# Designing a minibinder for arsenate reductase ArsC

The target is arsenate reductase ArsC from Actinomycetes.

Target sequence: MTHATDGLPARAVGLQLDRIADELADRFHGVFGRETVELFVRETYDLLAEHATVTVHLPALTARFARERLLDLGRAEGLTQVTVPQVLFLCVHNVGRSQMAAALLDHHAFGRVTVRSAGSQPQGEIPEIITAALRELHVPLEAAYPKPLTDEVLRASDVVVTMGCGDACAIYPGKRYLDWDIPDPAGEPLHVVRRIRDEIDRHVRGLLDELSNQP

Starting binder: SEEEIFKIALEIVSGLFDNLEDRDIFEKMFEKLYPSRNDPEEYEYQKKYLLEFLSNKPEILEEFIKYLKLQ

In silico complex, binder last:
């Protein structure tokens, strides 16, 4: 039986990336040329593959992450219409704290905030205990995956929130940088994960209130 | 199947958005709706999210309501 580290054949991957590029080129028609889209799709696949433990899902994750990266690039370059503020949550591995924070803010925002998350050293998988703790609040964490910090997501974000990743990101003028002192949920029992979730939720609600009161 | 109808509705409704960021927001919300279908409390919660987000987008809202009526 093949394991999570087995990849698709190289030719099959190429065909899937071409199909992804076709779809994204249509979506970003009038914003990016196909050459730019193709470059981002290939680069995104390589970025995810570098950190992946499961390669059979890489084309689907590539499509999702490339789409987000292109949205961020369009926002950062002033090529697309901005409608809401964008918040980036960053932790070390992007499997715990930043995933919980992103899911909670997205849940409460009702589309009033664009939410991103990343890891300074993305690796591993989102533990089931994280998903279970969020499900108790009716906050789905479906299809979540660890992803690296990119220049475009940092440039596109209005607020950057770090949780235990130190000097992981560049500082750009005109952005809000917040550091939340949140315990790492890794390896903790459910009652501890619940407390961490609730602490994050309090910070997230406070941030959302601030963003909702801005013109 | 229900899943196929859901996926088709996602593509049709999301394709009506002119703004790429709003489309992405909608798609994320809509993709939570189908998995919640077997928990009535969660489903109504997710449906409320979508209806509220679409409240100022009447042409898109009408298309989403067509999907809801198929359920």
């Amino acid at each position: 039986m093949t394991h999570a580290t087995d990849g698709l054949p190289a030719r099959a991957v190429g065909l899937q990336l071409d199909r992804i590029a076709d779809e994204l080129a249509d979506r970003f028609h009038g914003v990016f040329g196909r050459e730019t889209v193709e470059l981002f799709v290939r680069e995104t696949y390589d970025l995810l593959a570098e950190h992946a433990t499961v390669t059979v899902h890489l084309p689907a994750l590539t499509a999702r992450f490339a789409r987000e990266r292109l949205l961020d690039l369009g926002r950062a370059e002033g090529l697309t219409q901005v409608t809401v503020p964008q918040v980036l949550f960053l932790c070390v591995h992007n499997v715990g704290r930043s995933q919980m924070a992103a899911a909670l803010l997205d849940h409460h925002a009702f589309g009033r905030v664009t939410v991103r998350s990343a890891g300074s050293q993305p690796q591993g998988e989102i533990p089931e205990i994280i998903t279970a703790a969020l499900r108790e609040l009716h906050v789905p964490l479906e299809a979540a995956y660890p992803k690296p910090l990119t220049d475009e997501v940092l440039r596109a974000s209005d607020v950057v929130v770090t949780m235990g990743c130190g000097d992981a990101c560049a500082i750009y003028p005109g952005k809000r940088y917040l550091d939340w002192d949140i315990p790492d949920p890794a390896g903790e029992p459910l009652h501890v994960v619940r407390r961490i979730r609730d602490e994050i939720d309090r910070h997230v609600r406070g941030l959302l209130d601030e963003l909702s009161n801005q013109p | 199947s229900e899943e196929e109808i859901f996926k088709i509705a996602l593509e049709i409704v999301s394709g009506l958005f002119d703004n790429l960021e709003d489309r992405d927001i909608f798609e994320k919300m809509f993709e939570k709706l189908y998995p919640s279908r077997n928990d009535p409390e969660e489903y109504e919660y997710q449906k409320k999210y979508l209806l509220e987000f679409l409240s100022n987008k009447p042409e898109i809202l009408e298309e989403f309501i067509k999907y809801l009526k198929l359920q």

None of these binders has been made or tested, so every structure and outcome here is a prediction.

## Trial 1

Problem: What do E27D and E52W do to the starting binder?

Solution: Computed binding drops sharply, and the variant has no reliable pose. Originally, binder Glu27 in helix 2 forms a salt bridge with target Arg27, while Glu52 in helix 3 grazes target Phe110. Aspartate may be too short for the bridge, or tryptophan too bulky for its spot. The starting design remains the running best.

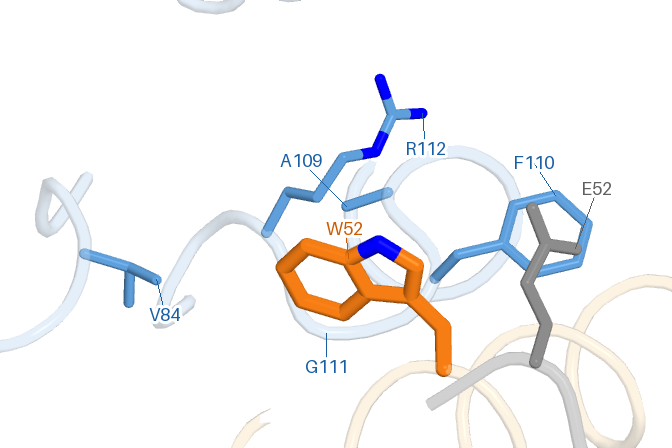
E52W laid onto the earlier pose near target Phe110 and Arg112, with the old side chain gray, the new one orange and target residues blue. Dashes in these pictures mark polar contacts in a single prediction; the text counts only contacts that most of the models share.

## Trial 2

Problem: How does helix 2 respond to D22Y, R23E and K28N?

Solution: The set is computed to be highly unfavorable and is dropped. Binder Arg23 sits near the like-charged target Arg27, so glutamate looks sensible there. But the other mutations remove Asp22, which hydrogen-bonds to target Thr83, and Lys28, which pairs with target Glu68. Those losses may outweigh any gain, though no dependable pose emerges to check.

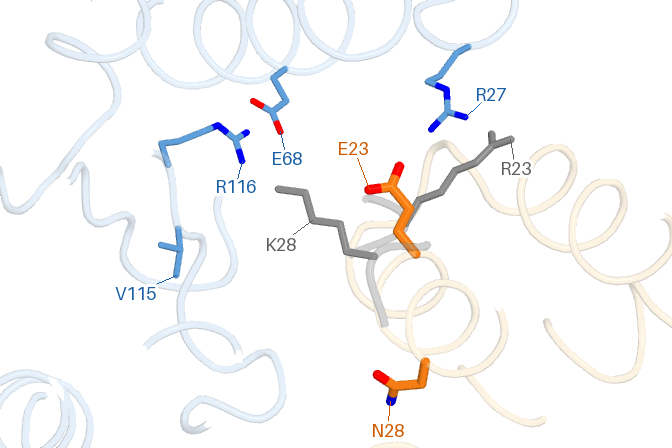
R23E and K28N on the earlier pose, with target Arg27, Glu68 and Arg116.

## Trial 3

Problem: What follows from combining E27K with E41P?

Solution: They are predicted to destabilize the complex severely and are discarded. Lysine at binder position 27 would face target Arg27 with a like charge. Proline may disturb helix 3, where Glu41 only brushes target His138. With the binder's placement uncertain, either could be responsible.

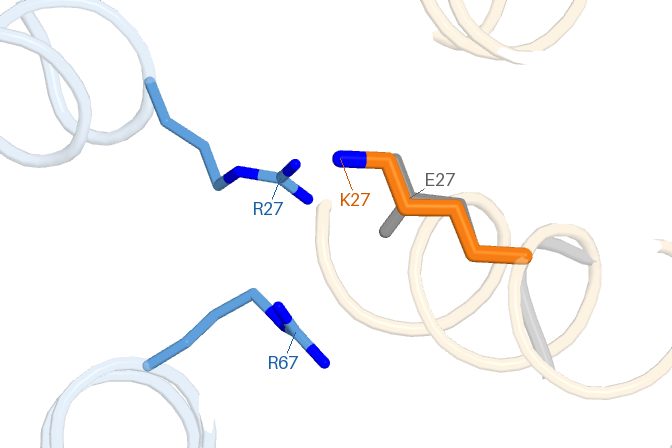
E27K on the earlier pose, beside target Arg27 and Arg67.

## Trial 4

Problem: Does binding change with E21Y and I25R in helix 2?

Solution: The pair is predicted to weaken binding greatly, so the running best stands. Binder Glu21 had a salt bridge with target Arg75, and Ile25 rested against target Gly111. The variant cannot be placed reliably, but a long, charged arginine plausibly fits poorly where a compact hydrophobic group meets backbone.

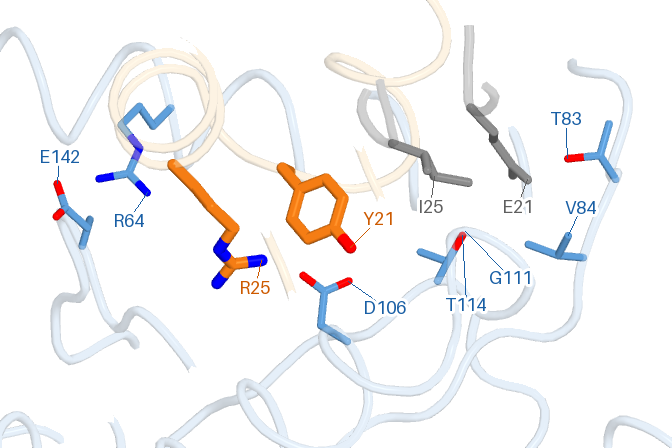
E21Y and I25R on the earlier pose, among target residues including Thr83, Gly111 and Thr114.

## Trial 5

Problem: How does the binder fare with R23S and Y49L?

Solution: Computed binding goes far down, and neither mutation is kept. Serine removes the binder's positive charge near target Arg27. However, Tyr49 in helix 3 had hydrogen-bonded to target His107 and lain against His107 and Phe110. Leucine lacks both ring and hydroxyl, which may explain why no clear pose is found.

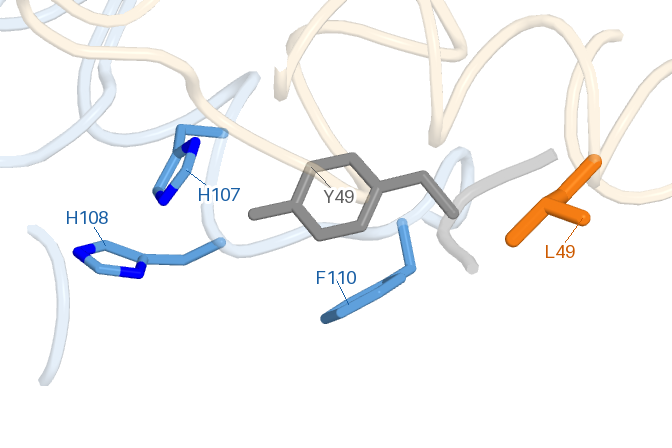
Y49L on the earlier pose, near target His107 and Phe110.

## Trial 6

Problem: What is the effect of E21Q, R23Q and D24Y together?

Solution: They are predicted to strengthen binding greatly, and this becomes the running best.

Binder Asp24 had paired with target Arg67 and touched Leu71. Tyr24 now lies against Arg64, Arg67, Glu68 and Leu71 on a target helix and hydrogen-bonds to Glu68. A ring suits such a surface because long charged side chains have nonpolar stems. Binder Gln23 replaces the like-charge encounter with hydrogen bonds to target Arg27 and Arg67. Gln21 trades the bridge to target Arg75 for packing on Thr114 and a hydrogen bond to Arg116.

The pose shifts, and binder Glu27 gains a bridge to target Arg67. Binder Asn19 and Asp22 lose their hydrogen bonds to target Gln81 and Thr83, and Lys28 loses its bridge to target Glu68. The credit belongs to the three mutations jointly.

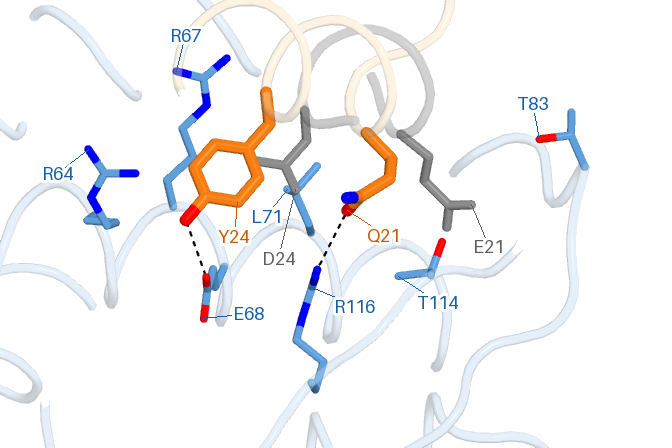
D24Y and E21Q with target Arg64, Arg67, Glu68, Leu71, Thr114 and Arg116.

## Trial 7

Problem: What happens when N19R, D22K and K32E are added?

Solution: The combination is computed to be very unfavorable and is set aside, with no credible pose. Binder Asn19, in a loop, only skims target Gln81 and Thr83, Lys32 skims target Pro140, and Asp22 has no lasting partner. Such light contacts do not explain the loss.

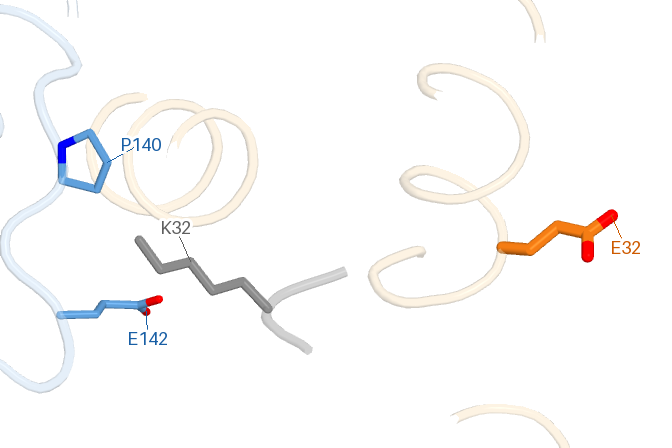
K32E on the earlier pose, near target Pro140 and Glu142.

## Trial 8

Problem: What comes of the aromatic mutations L20F and F53Y?

Solution: Predicted binding weakens steeply, leaving the running best unchanged. Binder Leu20 in helix 2 nestles against target Phe28, and Phe53 in helix 3 against target Gly111. Both mutations add bulk, and tyrosine adds a polar group. Crowding is possible, but the pose is too uncertain to tell.

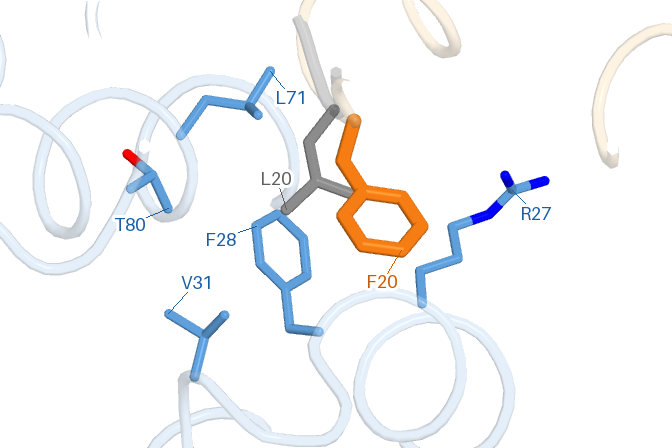
L20F on the earlier pose, with target Phe28, Val31 and Leu71.

## Trial 9

Problem: Where do E27D, Y49R and E52L take the design?

Solution: They are predicted to destabilize the complex strongly and are not carried forward. Binder Glu27 bridges target Arg27 and Arg67, Tyr49 bonds to the backbone of target Asp106 while covering His107 and Phe110, and Glu52 leans on Phe110. Shortening the acid and removing the ring could both hurt, although no trustworthy pose shows how.

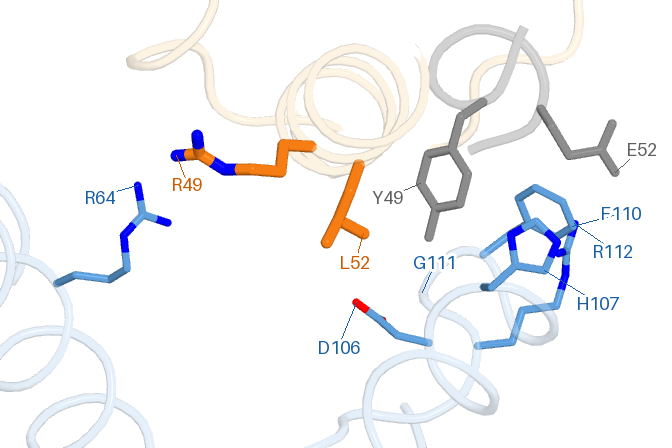
Y49R and E52L on the earlier pose, near target Asp106, His107 and Phe110.

## Trial 10

Problem: What do N19D and K32H contribute?

Solution: Computed binding falls a long way, the pose becomes indeterminate, and both are dropped. Binder Asn19 and Lys32 make only glancing contacts, with target Gln81, Thr83 and Pro140. The binder becomes more negative, but the contacts offer no clear cause.

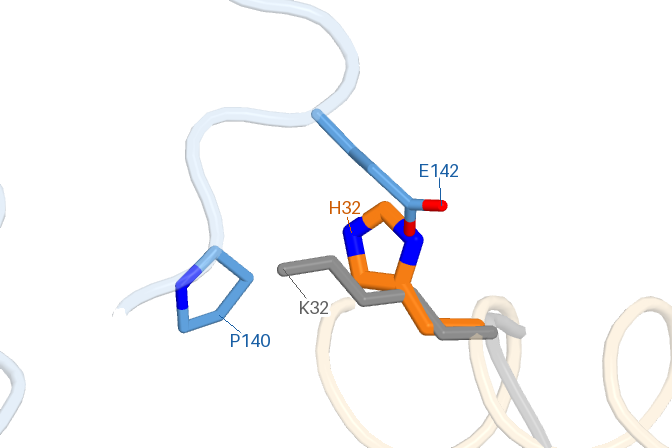
K32H on the earlier pose, beside target Pro140 and Glu142.

## Trial 11

Problem: How do Y24D and E52Y compare with the running best?

Solution: They are computed to be much less favorable and are rejected, yielding no reliable pose. Restoring aspartate removes the binder ring that spans target Arg64, Arg67, Glu68 and Leu71. That fits an important role for Tyr24, but replacing Glu52 against target Phe110 may also contribute.

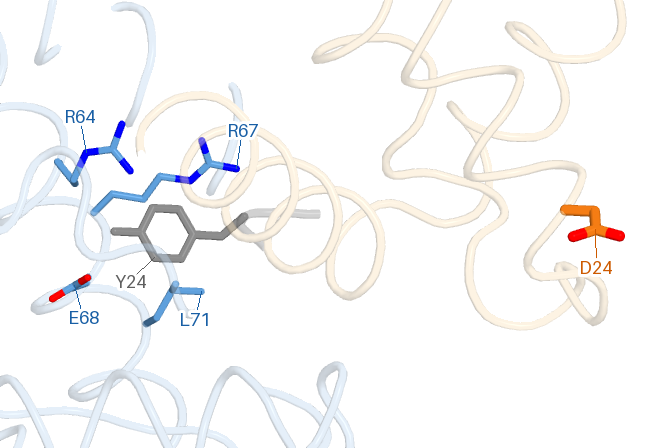
Y24D on the earlier pose, with target Arg64, Arg67, Glu68 and Leu71.

## Trial 12

Problem: What results from D22A, L51I and E52R?

Solution: The trio is predicted to weaken binding heavily and goes no further. Of these binder residues, only Glu52 touches the target consistently, at Phe110. Reversing its charge is a natural suspect, but the pose is unresolved, and variants with neutral residues there also do poorly.

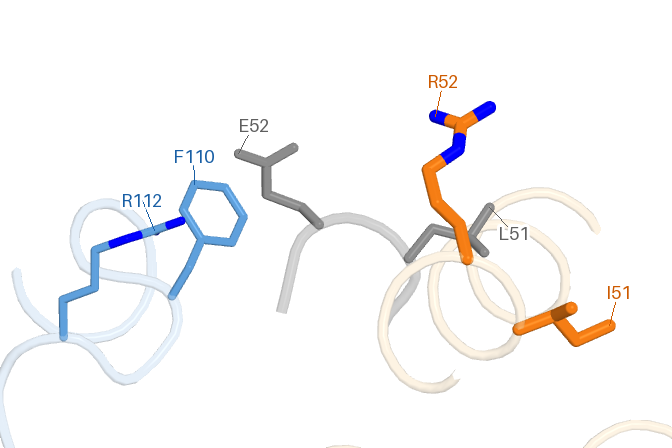
E52R and L51I on the earlier pose, with target Phe110 and Arg112.

## Trial 13

Problem: What do M29Y in helix 2 and Q46F in helix 3 bring?

Solution: They are predicted to stabilize the complex, giving a new running best. Binder Gln46 only grazed target Pro140, whereas Phe46 packs against it, and aromatic rings generally sit well on proline. Met29 had no persistent contact, and Tyr29 just reaches target Asp106. Binder Lys28 also gains a salt bridge to Asp106. Phe46 offers the more direct explanation, but neither mutation is tried alone.

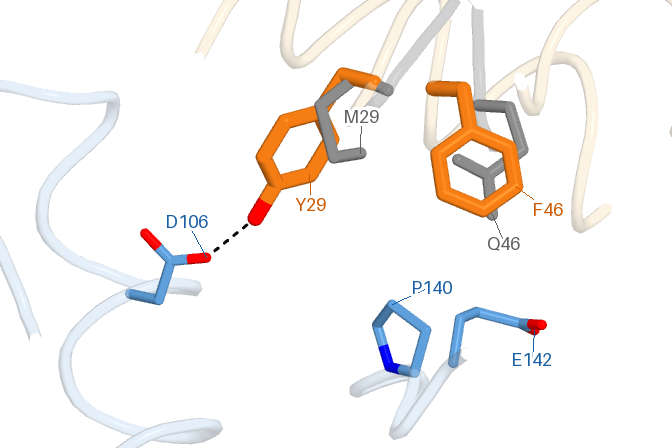
Q46F and M29Y with target Asp106, Pro140 and Glu142.

## Trial 14

Problem: How does the complex respond to N19D, K28R and Y45H?

Solution: Computed binding goes down sharply, so none is kept. Binder Lys28 had paired with target Asp106, but Arg28 sits near the like-charged target Arg64. Tyr45 in helix 3 had hydrogen-bonded to target His107 and packed on His107 and Pro140, while the smaller His45 rests on His138 instead.

Binder Tyr49 also loses its bond to the target's Phe110 backbone, and Tyr29's new packing on Pro140 apparently cannot compensate. Asp19 stays as peripheral as Asn19.

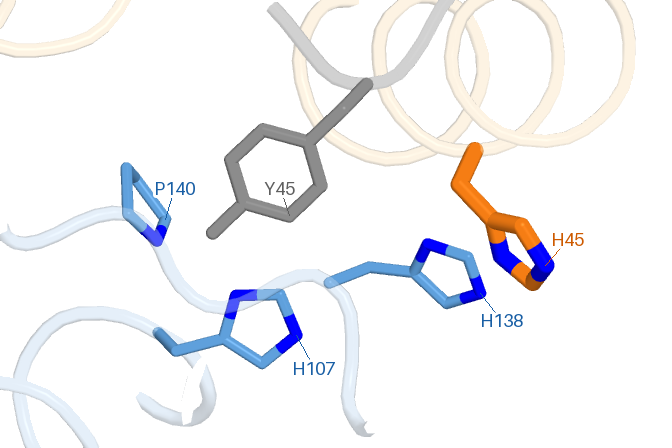
Y45H with target His107, His138 and Pro140.

## Trial 15

Problem: What is the outcome of N19G with Y49L?

Solution: The pair is computed to be strongly unfavorable and is discarded, with no convincing pose. Binder Asn19 has little target contact, whereas Tyr49 now hydrogen-bonds to the backbone of target Asp106, Phe110 and Gly111. Leucine's side chain cannot make such bonds, so it is the likelier cause, though glycine may loosen the binder's loop.

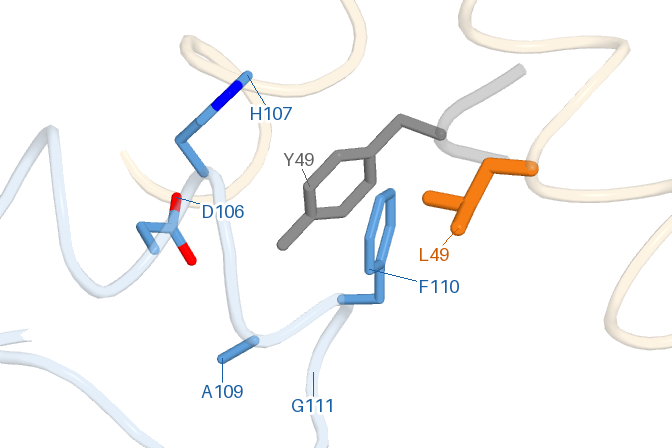
Y49L on the earlier pose, near target Asp106, His107, Phe110 and Gly111.

## Trial 16

Problem: What changes with K28Q, Y29L and E52D?

Solution: Predicted binding is far weaker, and the running best holds. Binder Gln28 lacks the charge to bridge target Asp106, Leu29 replaces a ring that brushed the same residue, and Asp52 shortens the side chain lying on target Phe110. Any could matter, and the pose is too doubtful to separate them.

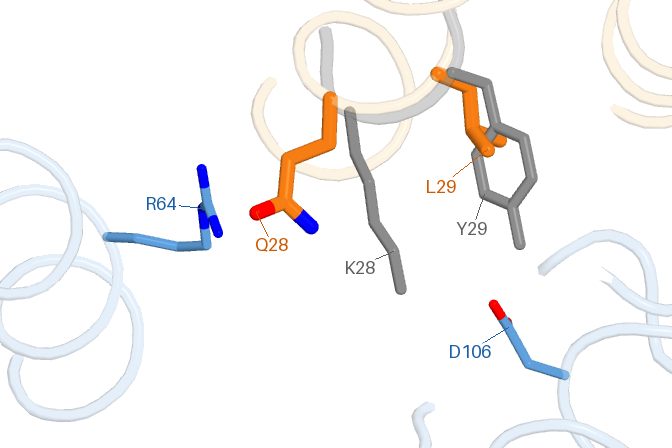
K28Q and Y29L on the earlier pose, with target Arg64 and Asp106.

## Trial 17

Problem: What effect do Q23R and K32R have?

Solution: They are predicted to weaken binding and are not retained. Binder Gln23's hydrogen bonds to target Arg27 and Arg67 give way to a like-charge approach to Arg27. Lys32 had lain against target Glu142, but Arg32 ends up near target Arg64. Repulsion plausibly contributes at both sites.

The pose shifts too. Binder Gln21 leaves target Thr114 and Arg116 to bond with Thr80 and the Leu71 backbone, Leu20 gains target Val31, and Glu41 loses its hydrogen bond to target His138.

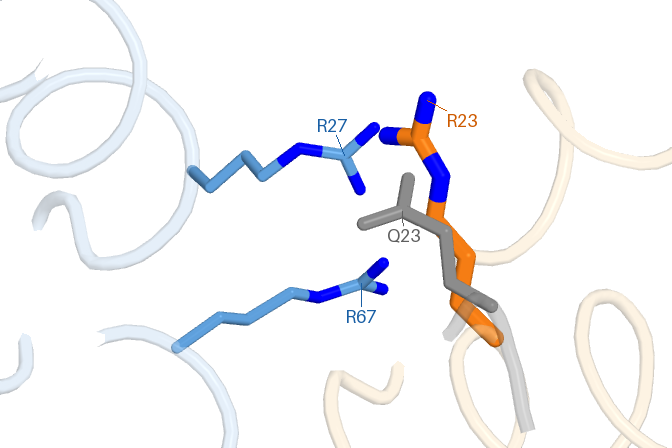
Q23R beside target Arg27 and Arg67.

## Trial 18

Problem: How does the design do with Q23W and E41Q?

Solution: Computed binding declines steeply, no firm pose remains, and both are dropped. Tryptophan lacks the amide oxygen with which binder Gln23 can accept hydrogen bonds from target Arg27 and Arg67. Gln41 could still bond to target His138, as Glu41 did, so position 23 seems the likelier problem.

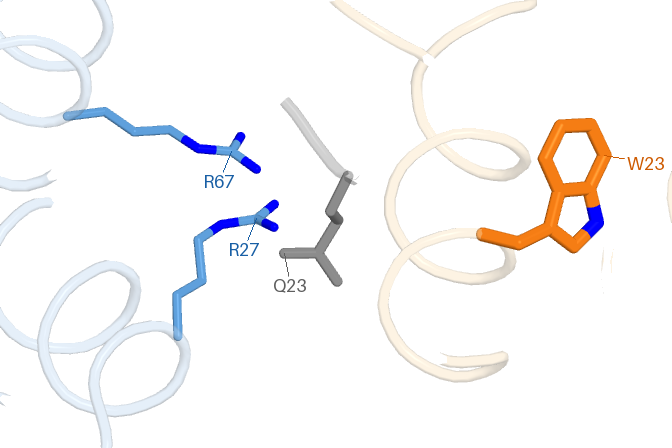
Q23W on the earlier pose, with target Arg27 and Arg67.

## What this target wants from a binder

The best design comes from trial 13 and carries E21Q, R23Q, D24Y, M29Y and Q46F. It is predicted to bind far more strongly than the start, with a confidently modelled interface.

Final binder: SEEEIFKIALEIVSGLFDNLQDQYIFEKYFEKLYPSRNDPEEYEYFKKYLLEFLSNKPEILEEFIKYLKLQ

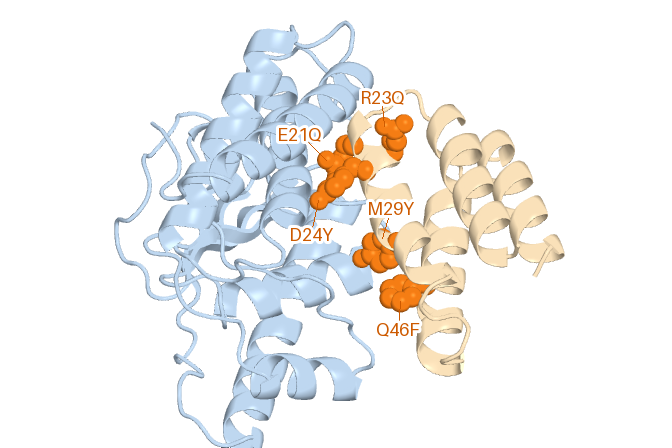
The final complex, with the target pale blue, the binder pale orange and the mutated side chains as orange spheres.

On binder helix 2, the predictions favor hydrogen-bonding amides at 21 and 23 and an acid with glutamate's reach at 27, all facing target arginines. They also favor tyrosine at 24 across the target's Arg64 to Leu71 stretch, leucine at 20 on target Phe28, and lysine at 28 for target Asp106.

On helix 3, they favor aromatic rings: Tyr45 and Phe46 around target Pro140, Tyr49 on target His107 and Phe110 with backbone hydrogen bonds, and Phe53 on target Gly111.

They argue against binder arginine at 23, 28 or 32, where it lands near target arginines, and against replacing Tyr24, Tyr45, Tyr49, Glu27 or Glu52. Every trial combines mutations, so these preferences for individual positions remain inferences.